The target is a bacterial polymorphic toxin type 47 domain-containing protein.

Target sequence: MWVHNCKTALRYTLKPQDLDWRGTGKTWRDAVDLAFKKTGVNKEEFSASKWAKDENGKSFPVEWRSKNGAEVSIDYPHYGVDRNGNWASGPDAPHVGWQTPGKNNTVGHIILDEVPFGRPRNK

Starting minibinder sequence: GDDDDDDEDESEDDLEFLRFFYRELRETAGLGVDTSNMSSSELKRKIDAFFQQSAKYLDLFFDFVFGEIDYEEFRRRLAAIQRALAQ

Modelled complex:
Amino acid sequence: MWVHNCKTALRYTLKPQDLDWRGTGKTWRDAVDLAFKKTGVNKEEFSASKWAKDENGKSFPVEWRSKNGAEVSIDYPHYGVDRNGNWASGPDAPHVGWQTPGKNNTVGHIILDEVPFGRPRNK
Amino acid sequence: GDDDDDDEDESEDDLEFLRFFYRELRETAGLGVDTSNMSSSELKRKIDAFFQQSAKYLDLFFDFVFGEIDYEEFRRRLAAIQRALAQ
Repeated sequence: MWVHNCKTALRYTLKPQDLDWRGTGKTWRDAVDLAFKKTGVNKEEFSASKWAKDENGKSFPVEWRSKNGAEVSIDYPHYGVDRNGNWASGPDAPHVGWQTPGKNNTVGHIILDEVPFGRPRNK
Repeated sequence: GDDDDDDEDESEDDLEFLRFFYRELRETAGLGVDTSNMSSSELKRKIDAFFQQSAKYLDLFFDFVFGEIDYEEFRRRLAAIQRALAQ
């Protein structure tokens, strides 16, 4: 049985551009729609760069990238600390990530109660 | 750590669904297709090309796969997307 509430404390520190949608009733699909808007790049310029399977083995796109370097992703919780024990990874909750194009891009996250699939994690 | 083993899925059920979905996209657009020799990766790329034409195809994909709509409603929505694109 998995955790049923959205109040689990994060070890990740929210950035100003992040949103915490846990407990709001907003869905991962709402988050994906907003993430595309946050990149400032039209959805039509993105290609699905990564697919993953849900619990039933069906394939879904989970990462989109544009030629100019924008990205939208659906992720399971990240985990990772540096050698000093400080958190050094993305959010430790289900989330949708977005990143604006270019070398000085902005990276943001929309924290969710759940995602039905996400990019495989190696950490 | 971004091994793409998931993109090399060999599940027959998943492959047949991707073939089915792509055939539906093509045939509603009036473009028949033979999917028998297409790999999972090729199907994903071709399906993504439809997603790039309209985000409504992606929404339709999610709604149908998650069982939010049945096949009749799927066909109705697919036809509506294509009519809107033809305008």

All structures and binding effects here come from computation, not measurement.

Is complex formation favoured or disfavoured by D48→P? In the starting design, our first incumbent, D48 of binder helix 2 rests against target S47 and A48 and hydrogen-bonds to the A48 backbone.

Result: Strongly disfavoured, by prediction, so the incumbent stays. No reliable bound arrangement emerges. Proline cannot reproduce the aspartate's hydrogen bond and tends to disrupt helices, and either could explain the loss.

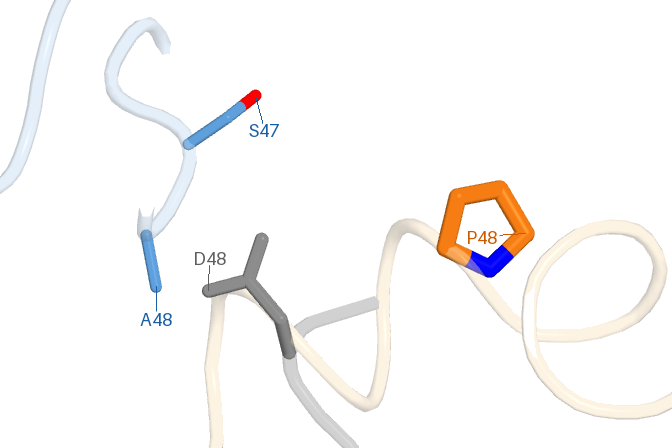
D48→P laid onto the starting pose beside target S47 and A48, with the old side chain gray, the new one orange and target residues blue. In every panel, a dashed line is a polar contact in that particular model; the discussion ignores those that don't recur across predictions.

Do K44→E and F62→L leave binding better or worse than the incumbent's? Binder K44, in helix 2, lies against target W51. Binder F62, in helix 3, nestles among target W28, R29, F60 and P61.

Result: Predicted binding is far worse, and both changes are dropped. The mutant cannot be placed on the target with confidence. Glutamate may suit a tryptophan ring less well than lysine does, and leucine offers less surface than phenylalanine, but the two effects cannot be separated.

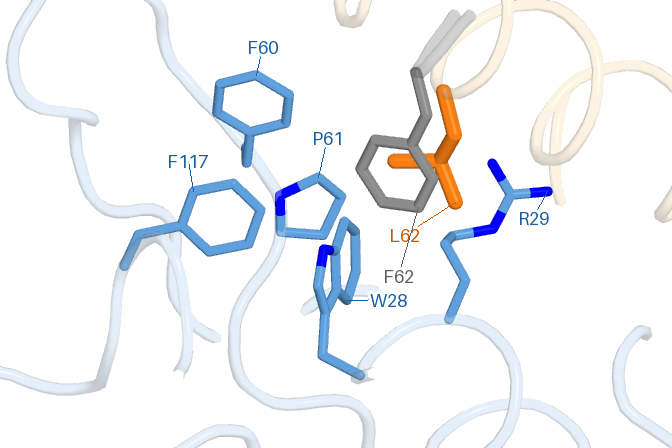
F62→L with target W28, R29, F60, P61 and F117.

Do F51→L and Q52→N make this a better binder? Both sit in binder helix 2, where F51 touches target W51 and Q52 hydrogen-bonds to target S47.

Result: No, it is predicted to be a much worse one, and the incumbent stands. How the mutant would dock is uncertain. Losing an aromatic contact, shortening the reach of an amide, or both together may be responsible.

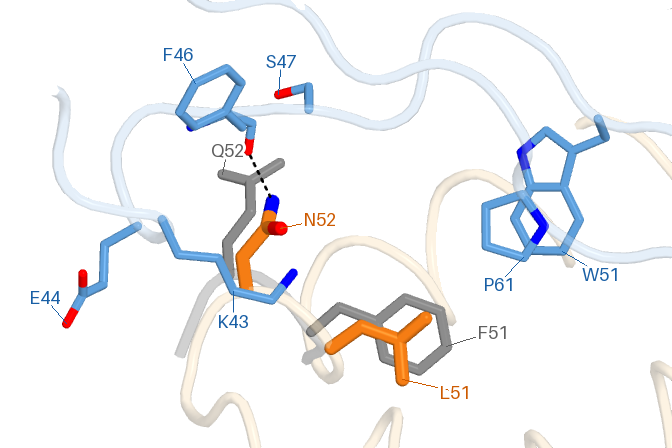
F51→L and Q52→N with nearby target residues, including F46, S47 and W51.

Would Q53→E and A55→Q tend to improve or spoil binding? Binder Q53, in helix 2, only grazes target E44, while binder A55, in helix 3, touches target K43.

Result: They tend to improve predicted binding, and this mutant becomes the incumbent. Binder E53 has no lasting target contact, and Q55 still meets target K43. Elsewhere, binder D59 no longer sits close to the like-charged target D33. Less repulsion may help, as may a longer side chain at position 55, but neither change can be credited alone.

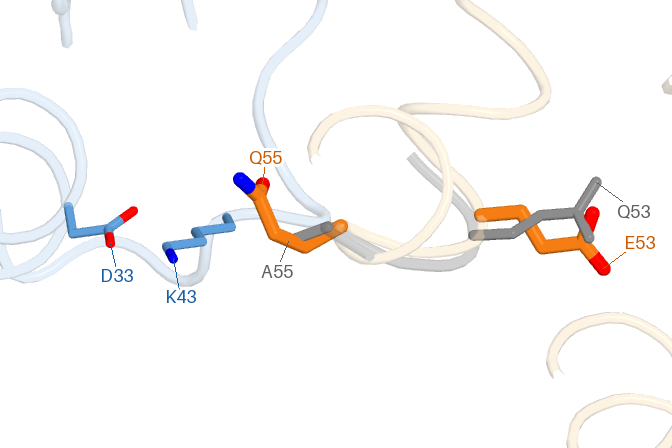
A55→Q and Q53→E with target D33 and K43.

Does V65→W favour or disfavour formation of the complex? Binder V65, in helix 3, leans on target F60.

Result: The computation disfavours it, so valine stays. Binder W65 touches target K58 and F60 and forms backbone-involving hydrogen bonds with target K58 and S59. Binder F61 also gains contact with target W51 and P61. These contacts do not explain the decline, a reminder that a busier interface need not be a better one.

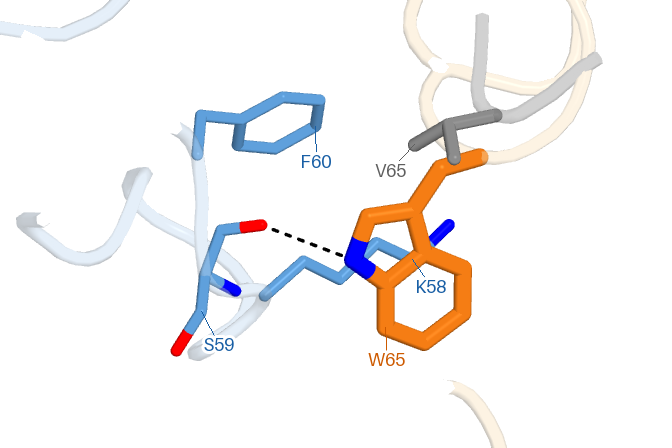
V65→W with target K58, S59 and F60.

Is binding better or worse with D4→W and F62→D? Binder D4 lies in a loop with no settled target contact. In the incumbent, binder F62 touches target W28, R29, F60, P61 and F117.

Result: Far worse, as modelled, and neither change is kept. No convincing complex is found. The likelier cause is a short, charged aspartate replacing a ring in a largely hydrophobic patch, although the new tryptophan could contribute.

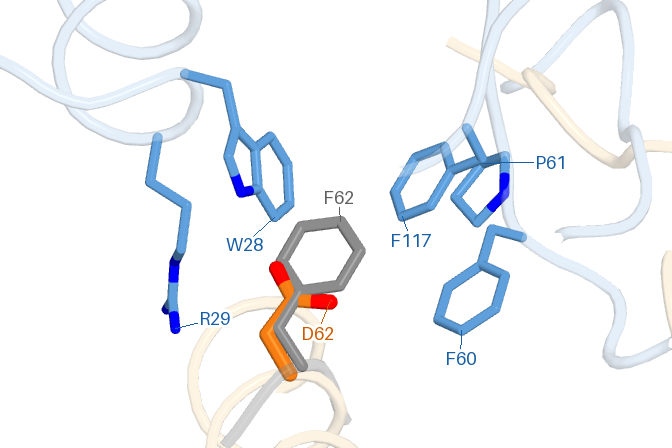
F62→D laid onto the incumbent's pose among target W28, R29, F60, P61 and F117.

Does the pair F51→Y and F62→W make a better binder? Both changes enlarge a binder ring: F51 touches target W51, and F62 occupies the patch formed by target W28, R29, F60, P61 and F117.

Result: No, the prediction is for a far worse one, and the incumbent remains. Binder Y51 still meets target W51, while W62 keeps target W28, R29 and F60 but loses P61 and F117. New contacts join binder D14 to target G57 and binder F17 to target K58. Aromatic character alone seems insufficient, perhaps because the added bulk at one or both sites shifts the fit.

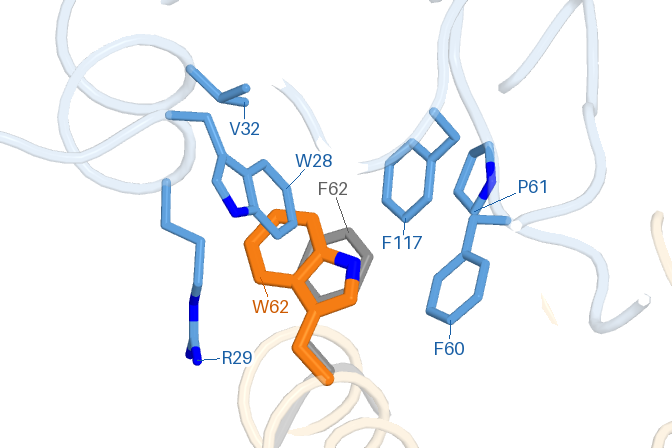
F62→W with target W28, R29, V32, F60, P61 and F117.

Could you say whether G1→F and D63→E tend to improve or spoil binding? G1, at the binder's N-terminus, has no regular target partner. Binder D63, in helix 3, forms a salt bridge with target R29.

Result: They are expected to spoil it badly, and both are discarded. The mutant's position on the target is unresolved. Glutamate keeps the charge, but its extra length may upset the salt bridge. A new hydrophobic group at the terminus could also be at fault.

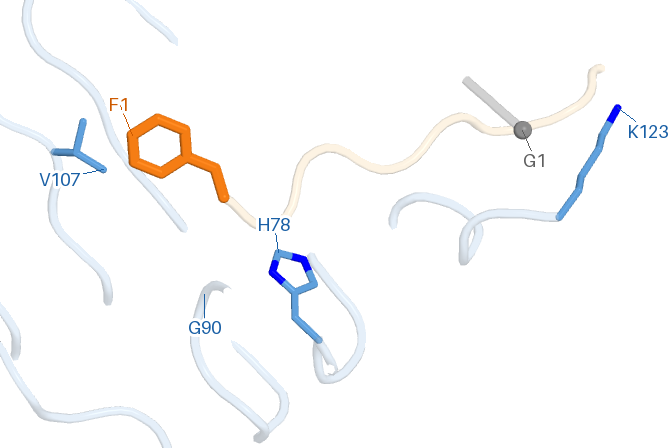
G1→F laid onto the incumbent's pose, with target H78, G90, V107 and K123.

Is the complex favoured or disfavoured by Q52→N with F62→Y? Binder Q52 now touches target F46 and hydrogen-bonds to target S47. Binder F62 sits among target W28, R29, F60, P61 and F117.

Result: Neither; predicted binding is about the same, so the incumbent is retained. Binder N52 hydrogen-bonds to the backbone of target F46, and Y62 touches target W28, R29 and F60. Binder F51 trades target W51 for P61, and binder Q55 loses target K43. Both changes appear tolerable, unless one offsets the other. This points to F51→L as the likelier problem in the earlier mutant that also carries Q52→N.

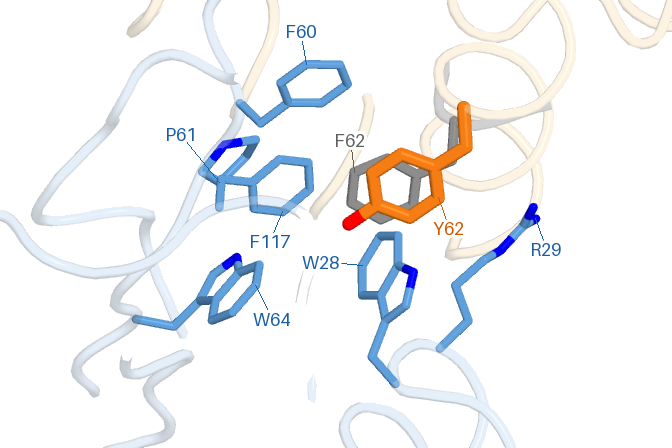
F62→Y with target W28, R29, F60, P61, W64 and F117.

Do Q52→K and Q55→A leave the binder holding the target better or worse? Binder Q52 contacts target F46 and hydrogen-bonds to target S47, while binder Q55 rests on target K43.

Result: Worse, by prediction, and both glutamines stay. Binder K52 keeps the same partners and a hydrogen bond to target S47, and A55 still touches target K43, so the contacts offer no clear explanation. Returning to alanine may undo some of the earlier gain, or a positive charge may suit position 52 poorly.

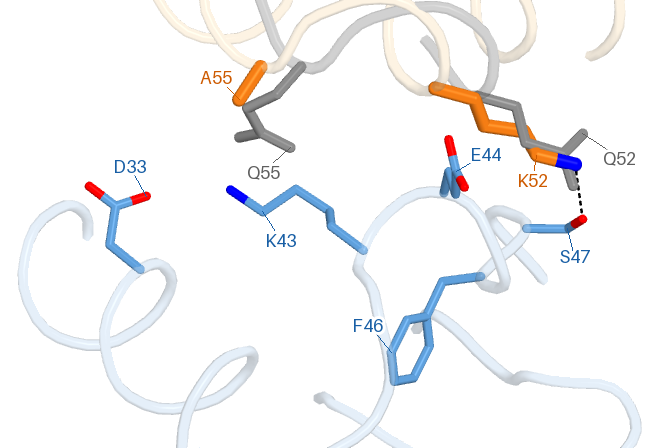
Q52→K and Q55→A with target D33, K43, E44, F46 and S47.

Do T35→V and A79→V make the binder a better one? T35 lies in a binder loop and A79 in helix 4, and neither is in sustained contact with the target.

Result: Yes, they are predicted to, and both enter the new incumbent. Neither valine engages the target steadily, so direct contacts do not account for the gain. An effect on the binder's own fold is possible, from either change or both.

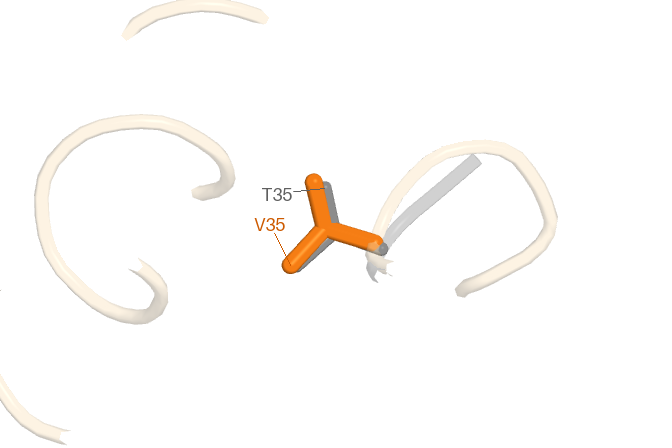
T35→V, with no target residue near enough to be drawn.

Does D14→N tend to improve or spoil binding? Binder D14, in helix 1, lies against target G57, K58 and S59, hydrogen-bonding to both the backbone and the side chain of S59.

Result: It severely spoils modelled binding, and aspartate is kept. The mutant has no well-defined bound position. Asparagine is almost the same size, which suggests that the carboxylate itself matters: it accepts hydrogen bonds through both oxygens and brings a negative charge near target K58.

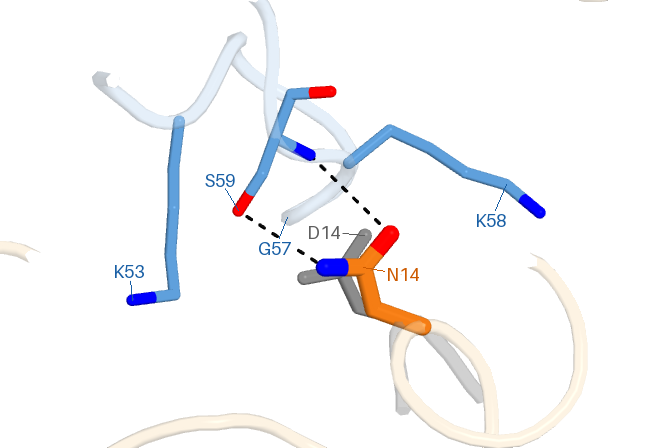
D14→N with target K53, G57, K58 and S59.

Is association favoured or disfavoured by Q52→R and D59→I? Binder Q52 touches and hydrogen-bonds to target S47. Binder D59, in helix 3, forms a salt bridge with target R29.

Result: Heavily disfavoured in the computation, leaving the incumbent in place. No dependable docking is obtained. Isoleucine cannot form the salt bridge, which is a plausible cause, though a bulky positive residue at binder position 52 may also hurt.

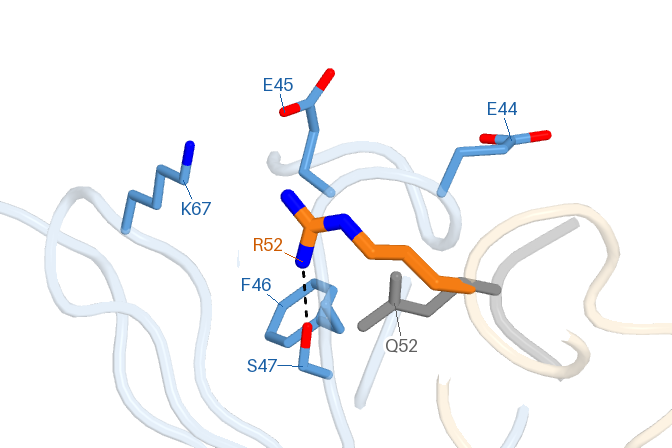
Q52→R with target E44, E45, F46, S47 and K67.

Does Q55→H leave binding better or worse than the incumbent's? Binder Q55, early in helix 3, rests against target K43.

Result: Better, as predicted by the computation, and this mutant takes over as incumbent. Binder H55 keeps target K43 and adds target F36. As the only change, histidine earns the credit, probably because its flat ring can meet the phenylalanine while remaining polar enough for the lysine's surroundings.

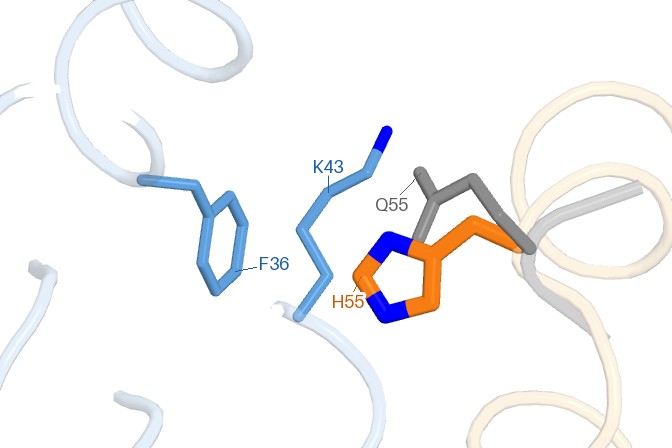
Q55→H with target F36 and K43.

Does E10→L make this a better binder? E10 sits in an acidic stretch of binder helix 1 and has no persistent target contact.

Result: No, a far worse one is predicted, and glutamate stays. The mutant cannot be docked reliably, and no lost contact explains why. The glutamate may supply longer-range attraction to target lysines, or an exposed leucine may disturb the binder itself.

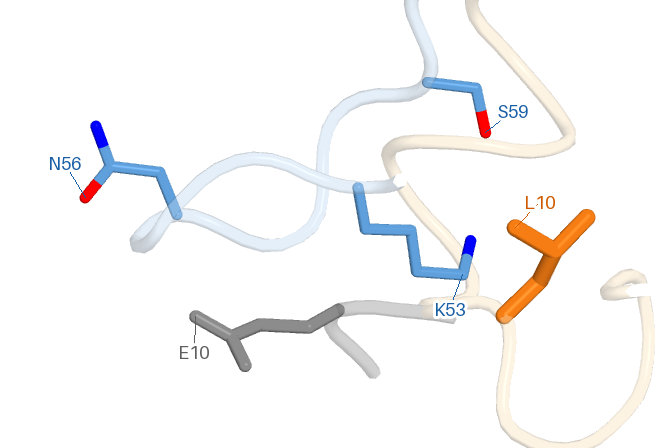
E10→L laid onto the incumbent's pose, with target K53, N56 and S59.

Would D13→L and F62→E tend to improve binding or spoil it? Binder D13, in helix 1, just brushes target K58. Binder F62 now lies against target W28, R29, F60 and F117.

Result: They greatly spoil predicted binding, and neither is carried forward. The bound structure is left in doubt. As with aspartate, a charge at binder position 62 probably suits the surrounding rings poorly, even with target R29 nearby. Removing an acid from helix 1 may add to the loss.

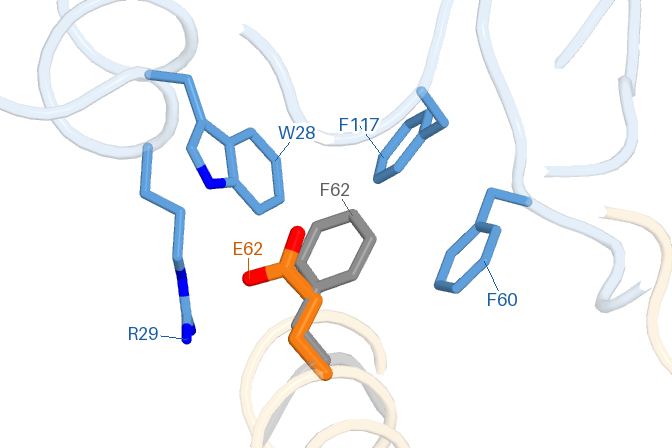
F62→E laid onto the incumbent's pose among target W28, R29, F60 and F117.

The best design overall carries T35→V, Q53→E, A55→H and A79→V. It is predicted to bind far better than the starting design, and its interface is modelled with confidence.

Final sequence: GDDDDDDEDESEDDLEFLRFFYRELRETAGLGVDVSNMSSSELKRKIDAFFQESHKYLDLFFDFVFGEIDYEEFRRRLVAIQRALAQ

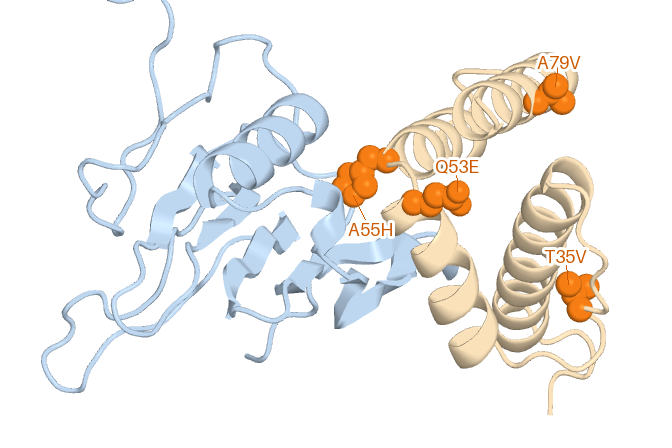
The whole final complex, with the target pale blue, the binder pale orange and the side chains that differ from the start as orange spheres.

What does this target want from a binder? The predictions favour a hydrophobic face on helix 3, with binder F62 and F66 against target W28, F60 and F117. Binder F61 and V65 also meet target F60, and binder L58 meets target W64. Phenylalanine suits position 62, where tyrosine appears tolerable. Histidine is preferred at binder position 55, reaching both target F36 and K43.

Around that face, the predictions favour acids. Binder D59 and D63 pair with target R29, while binder D14 hydrogen-bonds to target S59 and, in the final design, forms a salt bridge with target K53. Along binder helix 2, K44 and F51 cover target W51, D48 bonds to the backbone of target A48, and a neutral amide at 52 lies beside target F46 and S47.

The clearest things to avoid in the binder, each predicted to weaken binding on its own, are proline at 48, asparagine at 14, leucine at 10 and tryptophan at 65. Evidence from paired changes is less certain, but argues against acids, leucine or tryptophan at 62, positive residues at 52, and the replacements tried for K44, F51, D59 and D63.